Side-chain substitutions in a nanobody against a sea cucumber immunoglobulin domain

The target is an immunoglobulin V-set domain-containing protein from Holothuria leucospilota, possibly a single domain of it: MCEHRQYLELGKSGIISCSFQEGFFGVFWFNTTNYRSEEPILHFTQSSKTGVGYTSGEYDVLENGSLVIINVTFQHETSFTVAYFQSQRDAALYYDVKVVVLGR

The starting binder is a 120-residue nanobody: QVQLQESGGGLVQAGGSLRLSCAASGSLDDYDAVGWYRQAPGKEREQVAGILSFGYPRYADSVKGRFTISRDNDTVYLQMNSLKPEDTAVYYCAAQIFRRGDNPESKTYWGQGTQVTVSS

Predicted complex (target, then binder):
């Protein structure tokens, strides 16, 4: 479960917080809601982290599956999607999160 | 709504190979996942392999390293190598829409199935 709207501070590290059931298989994060035609920015399965958003240093992921934005900018003020898998064989659950960036 | 038609099943000796094909009557881009399930007599239908809309493949532990799923437009393939008698089952192609937020319903569209029989 992820809150549909989350507020992050400009120029700081920010967390898109989610509450996933313990022992989940993995999550895939997208920086768009158009996930069917896009690559995930981050893949997190069985504690393995991959994806161009991770290797570039723009994003990280917590062990609980929450996404970290290393340095929040106004370009991060968009909607993200997470595909969540409790187990490898289950259907995914998809959640959209709108990020609002607070400046000052 | 998609219609799915499987082909490529048959009888093969243990250690052999088969390649299953699934032709879709419509665009598979409208689905969150496509893939293969199987059902042996007296058992529940289980996922064998699937490929997510963004290209990520998933495999049952029992087939990892032996089976490979791939997709070319609206056709899905399952390459089955090093076949074992326990792989004997009816194999079904499937296209799936997952749950999203508050939408409680996922949907699975099934093909007719193709028999795979592996003799020792």

Residues are numbered sequentially along each chain, not by an antibody scheme, and belong to the binder unless identified as the target's. All structures and binding outcomes here are computed, and none has been measured.

The site combines target strands, which display F28, F30, F85 and the stretch L93 to D96, with target loops bearing Y35, R36, P40 and Q88 to A92. Initially, CDR1 meets target Y35 and R36, CDR2 lies against the target's phenylalanines, and CDR3 pairs its backbone with target Y94. Each design is compared with the parent sequence, the best one so far.

1. With L52->Y and R99->G, predicted binding is stronger. In CDR2, tyrosine packs against target F85 as leucine did, now offering an aromatic partner. In CDR3, glycine gives up arginine's packing on target L93 but keeps the backbone hydrogen bond to target Y94. Either substitution could be responsible, and both enter the parent sequence.

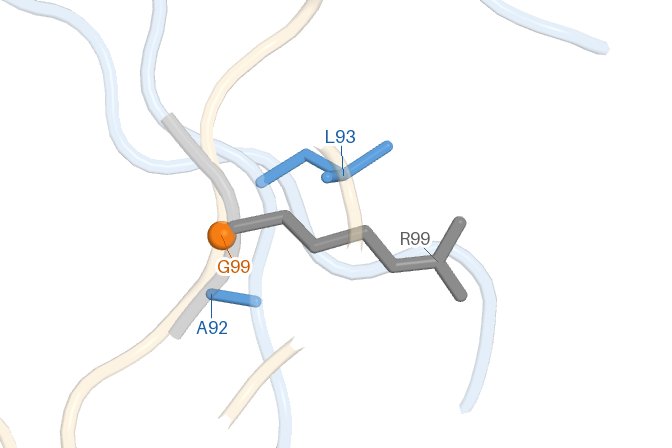
R99->G beside target A92 and L93, with the old side chain in gray, the new in orange and target residues in blue. Here and below, any dashes link polar atoms that lie close in one sampled model; the text follows the consensus of the predictions, so the two can differ.

2. Y52->I with G99->D is expected to reduce affinity greatly. The model no longer places the binder reliably, so no contacts can replace those with target F85 and Y94. A branched side chain at 52 or a charge near target L93 might be unsuitable, but the two are not separated. The parent sequence stands.

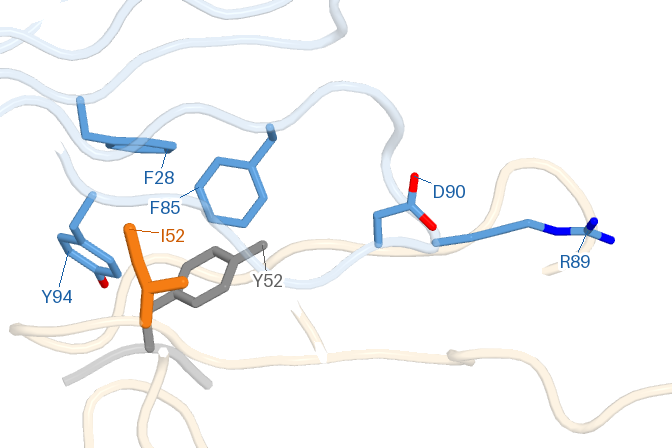
Y52->I near target F28, F85 and Y94.

3. D30->N leaves predicted binding about the same. This CDR1 residue hydrogen-bonds to target R36 through its backbone, which asparagine does equally well. Its negative charge appears to matter little, and D30 is retained.

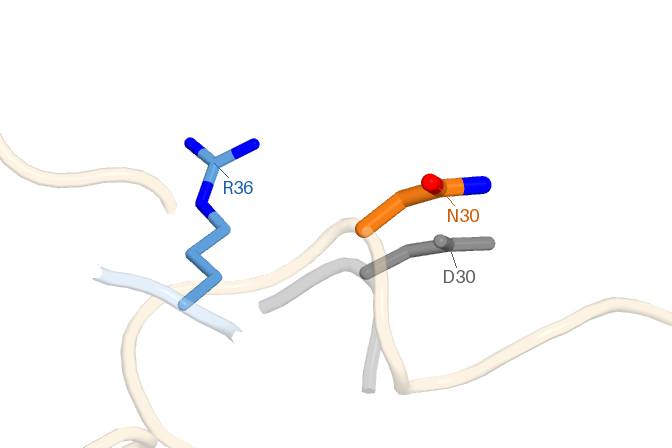
D30->N beside target R36.

4. After S106->V, the modelled interface improves. The CDR3 serine only grazes target A91, and valine has no persistent target contact. Elsewhere, Y52 gains packing and a backbone-directed hydrogen bond at target A92, F54 reaches target A83, and F98 leaves target A92. The benefit is probably indirect, perhaps through the way the loops settle. V106 joins the parent sequence.

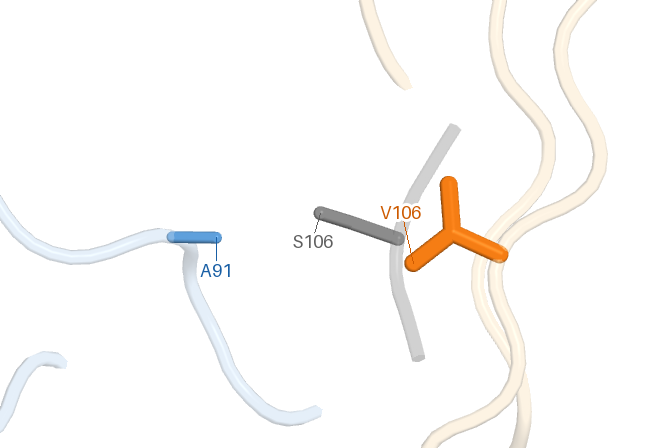
S106->V near target A91.

5. The design carrying D32->L and S53->D is a far poorer predicted binder. No dependable complex emerges. In the parent sequence, D32 forms a salt bridge with target R36 and a hydrogen bond with target Y35, neither of which a leucine side chain can supply. Aspartate at 53 also puts a charge where serine packs against target R36. Either could be harmful, and both are discarded.

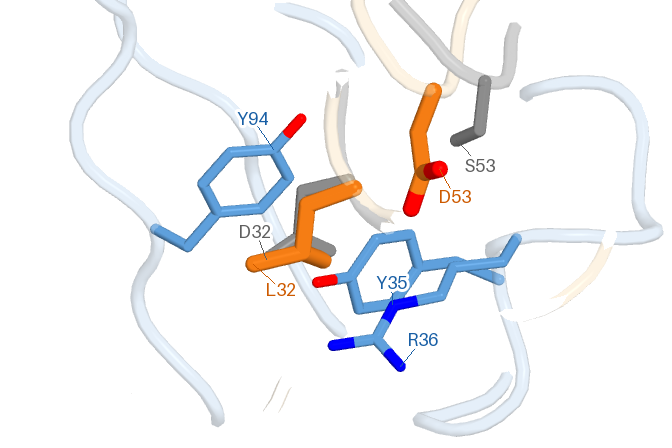
D32->L and S53->D laid onto the earlier design's pose, with target Y35, R36 and Y94.

6. When Y52->A and R58->L are combined, the modelled interaction gets weaker. Alanine loses tyrosine's contacts with target F85 and A92. Leucine packs against target Q88 but cannot replace arginine's hydrogen bonds to the backbone of target R89 and D90. F98 regains target A92, while S53 and R100 lose packing on target R36 and Y35, respectively. CDR2 seems to lose two anchors, and the parent sequence is kept.

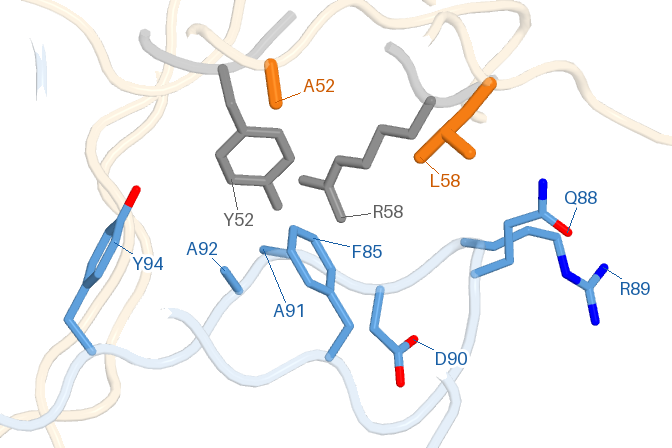
R58->L and Y52->A near target F85, Q88, R89, D90 and A92.

7. F54->Y and R100->K together make predicted binding much weaker. Tyrosine stays among target F28, F30, P40 and F85 but loses target A83; its hydroxyl may suit this nonpolar patch poorly. Lysine preserves the salt bridge to target D96 and packing on target Y94, yet loses arginine's contacts with target Y35. Y52 also releases target A92, and R58 loses its bond to target R89. Although each substitution is conservative, the pair is rejected.

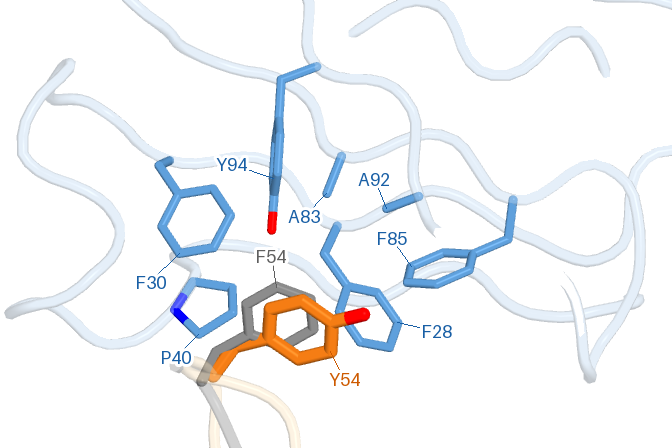
F54->Y among target F28, F30, P40, A83 and F85.

8. Y59->F with I97->Q is expected to enhance affinity. Both positions are peripheral: Y59 skims target R89, F59 makes no lasting contact, and residue 97 only brushes target R36 in either form. R100 gains packing against target D96, but the contacts explain little of the improvement. Both substitutions are carried forward.

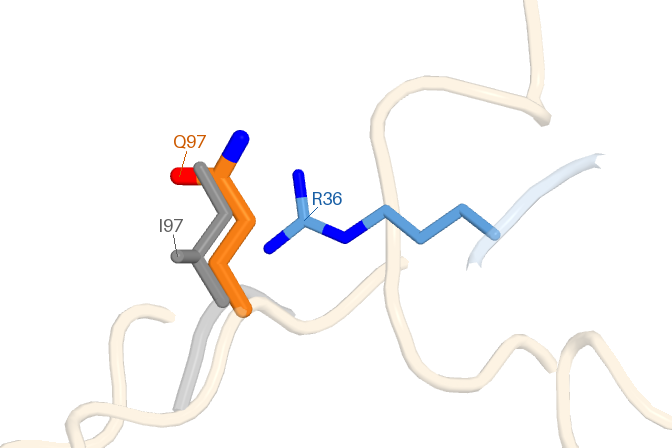
I97->Q near target R36.

9. Q97->I and F98->D yield a better predicted binder. The restored isoleucine remains marginal to target R36. Aspartate keeps phenylalanine's packing on target Y94, adds packing on target A92 and hydrogen-bonds to that residue's backbone. R58 gains a bond to the backbone of target Q88, and G99 regains backbone pairing with target Y94. These gains plausibly outweigh the lost contacts of R100, D102 and P104 (packing on target D96, a hydrogen bond to target Y95 and packing on target L93). This design becomes the parent sequence.

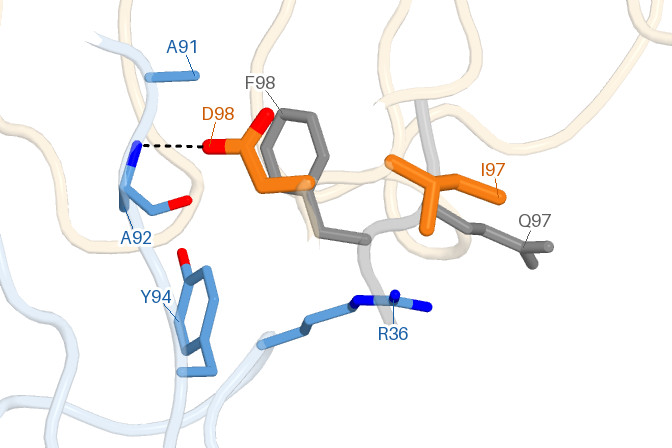
F98->D and Q97->I with target R36, A91, A92 and Y94.

10. With D98->A and P104->L, the modelled interface deteriorates sharply. Alanine still touches target Y94 but loses both contacts with target A92, and the bonds from R58 to target Q88 and G99 to target Y94 disappear too. Leucine packs against target L93, which proline hardly reaches, though removing proline may also loosen CDR3. The added packing does not appear to compensate, and neither substitution is kept.

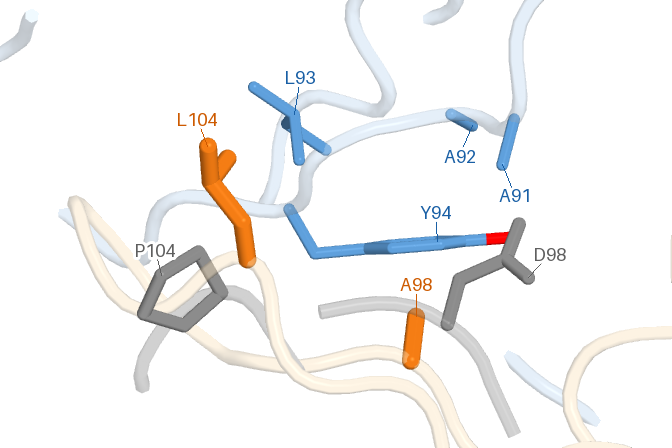
D98->A and P104->L beside target A91, A92, L93 and Y94.

11. For I97->V with G99->S, predicted binding is far weaker. Valine grazes target R36 as isoleucine does, and serine maintains glycine's backbone bond to target Y94. The contacts therefore do not explain the loss. A change in CDR3's conformational preferences is possible, and the parent sequence stays.

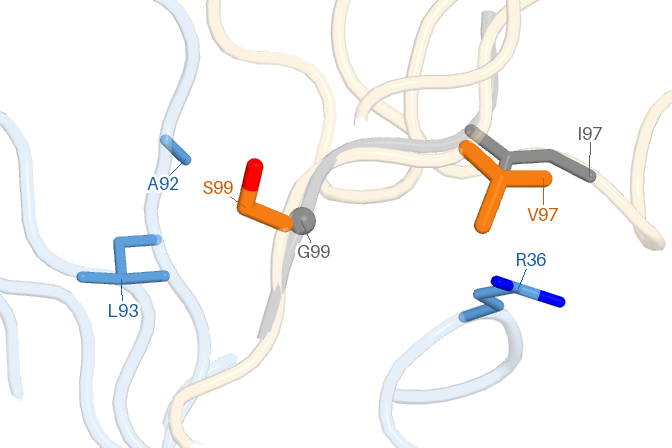
G99->S and I97->V with target R36, A92 and L93.

12. Y52->K alone is expected to reduce affinity. Lysine's aliphatic stem still lies against target F85, but both the packing and the hydrogen bond at target A92 are lost. This isolated substitution suggests that tyrosine's ring and hydroxyl are useful because they span the two target residues. Y52 remains.

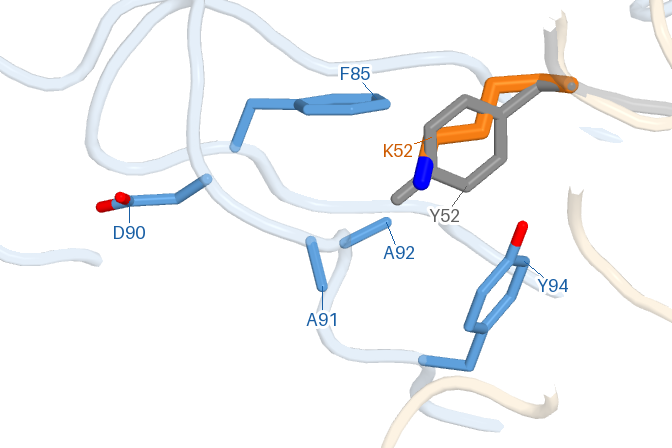
Y52->K near target F85, A92 and Y94.

13. On introducing S53->M and Y56->N, the modelled interaction gets much weaker. Methionine, despite its size, makes less contact with target R36 than serine does. Asparagine abandons the packing of Y56 against target F25, F28 and F85. Losing a ring from this aromatic cluster is a plausible cause, although methionine may contribute. Both are dropped.

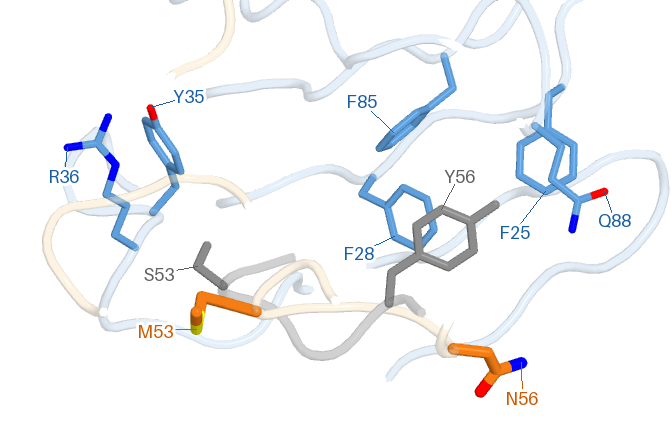
Y56->N and S53->M with target F25, F28, R36 and F85.

14. R100->I gives a poorer predicted binder. Arginine packs along target Y94, hydrogen-bonds to target Y35 and forms a salt bridge with target D96. Short, uncharged isoleucine manages only glancing contact with target L93 and Y94. The position appears to need both reach and polar chemistry, so R100 is retained.

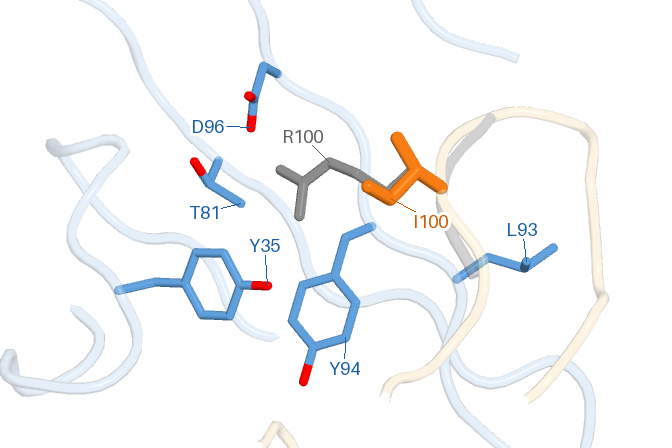
R100->I near target Y35, L93, Y94 and D96.

15. F54->S with P104->F is expected to reduce affinity severely. The binder's placement becomes uncertain. Serine is too small and polar to reproduce the packing of F54 against target F28, F30, P40, A83 and F85, which could account for the result. A bulky ring replacing P104 near target L93 may also interfere. The parent sequence is unchanged.

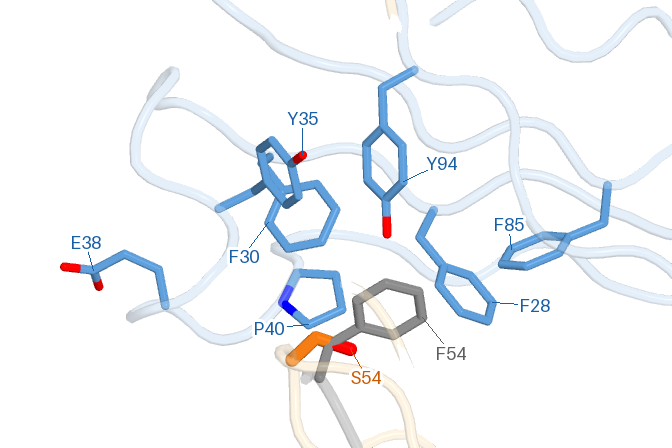
F54->S among target F28, F30, P40 and F85.

16. With Y31->E and D98->Y, predicted binding is much weaker. The model settles on no trustworthy arrangement. Y31 has only slight contact with target R36 but could help shape CDR1. Tyrosine at 98 removes the carboxylate beside target A92, although bulk alone is an unconvincing explanation, since phenylalanine fits there in earlier designs. Neither substitution is adopted.

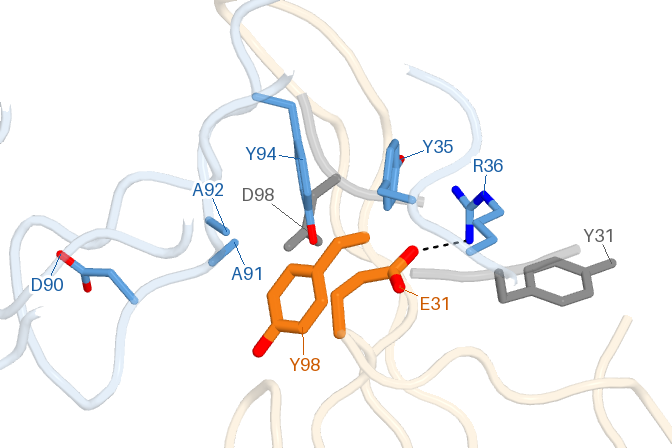
D98->Y and Y31->E with target R36, A92 and Y94.

17. Pairing Y31->E with G101->L also produces a far poorer predicted binder. Again the complex cannot be modelled with confidence. G101 pairs its backbone with target Y94, and a leucine side chain might crowd that close approach. Y31->E is shared with the previous design, which casts suspicion on it without isolating its effect. The parent sequence is kept.

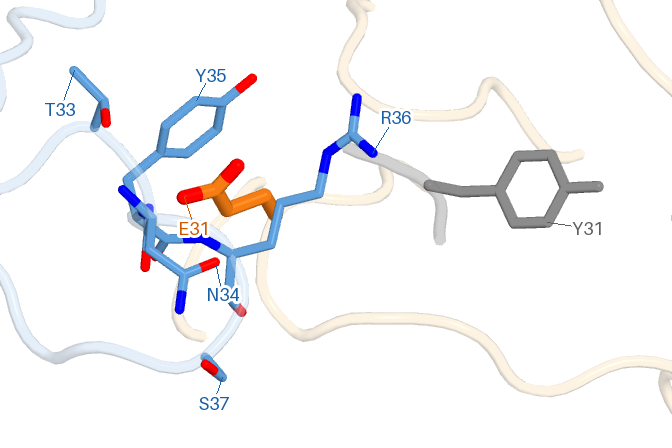
Y31->E laid onto the earlier design's pose, near target Y35, R36 and S37.

18. Under Y31->N and Y52->R, the modelled interface deteriorates markedly. Asparagine remains at the fringe of target R36. Arginine packs on target F85 and hydrogen-bonds to target Y94 but, like lysine, loses target A92. F54 also loses target A83, and Y56 loses target F25 and F85. New packing by R58 on target Q88 and V106 on target A91 seems insufficient to offset this erosion, and the design is set aside.

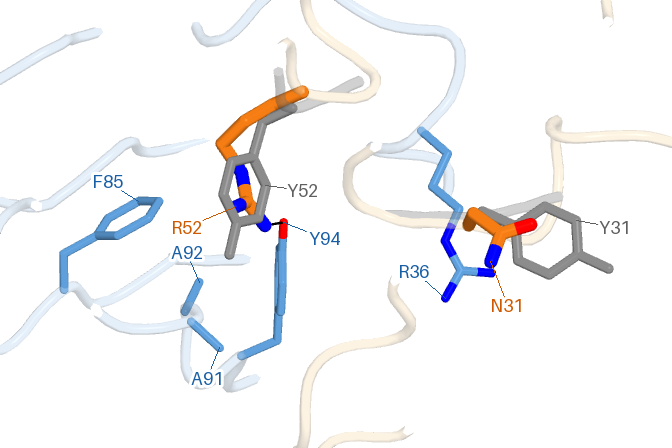
Y52->R and Y31->N with target R36, F85, A92 and Y94.

19. G99->P makes predicted binding weaker. A backbone hydrogen bond to target Y94 persists, and proline even adds packing on target L93, so no lost contact explains the outcome. Its rigid ring may restrict a loop that benefits from glycine's freedom. G99 is retained.

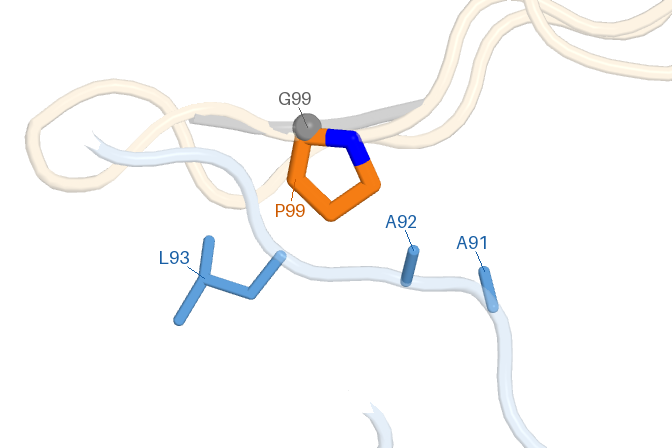
G99->P beside target A91, A92 and L93.

The best sequence overall is design 9, which carries L52->Y, Y59->F, F98->D, R99->G and S106->V. It is a far better predicted binder than the starting nanobody, and its interface is modelled with confidence: QVQLQESGGGLVQAGGSLRLSCAASGSLDDYDAVGWYRQAPGKEREQVAGIYSFGYPRFADSVKGRFTISRDNDTVYLQMNSLKPEDTAVYYCAAQIDGRGDNPEVKTYWGQGTQVTVSS

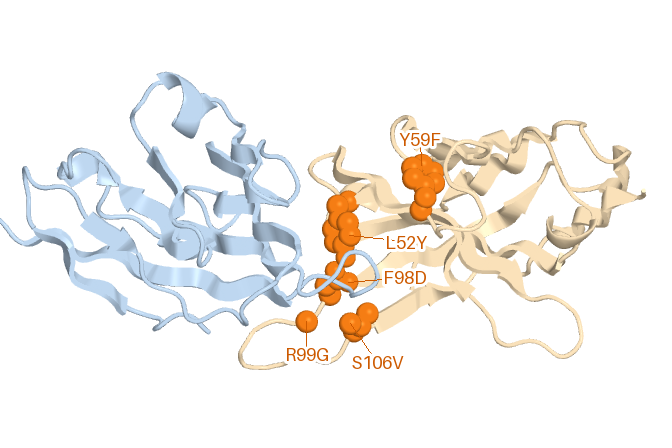
The final complex, with the target in pale blue, the binder in pale orange and side chains that differ from the start as orange spheres.

For this target, the predictions favor aromatic CDR2 side chains against the phenylalanine-rich surface: F54 at target F28, F30, P40, A83 and F85, Y56 at target F25, F28 and F85, and Y52 spanning target F85 and A92. Polar contacts surround them. D32 engages target Y35 and R36, with a small S53 nearby, while R58 bonds to the backbone of target Q88 to D90 and framework D61 forms a salt bridge with target R89.

In CDR3, the predictions favor aspartate at 98 for the backbone of target A92, glycines at 99 and 101 pairing with target Y94, and arginine at 100 reaching target Y35 and D96. Valine at 106 is preferred to serine despite making no steady contact, and position 30 accepts aspartate or asparagine.

The clearest substitutions to avoid, each modelled alone, are lysine at 52, isoleucine at 100 and proline at 99. Paired substitutions give less certain warnings against shrinking the CDR2 aromatics, removing the charges at 32, 58 and 98, enlarging residues 53 and 101, or replacing Y31 and P104. Throughout, the predictions favor preserving aromatic packing and the hydrogen bonds around it over adding an isolated nonpolar contact.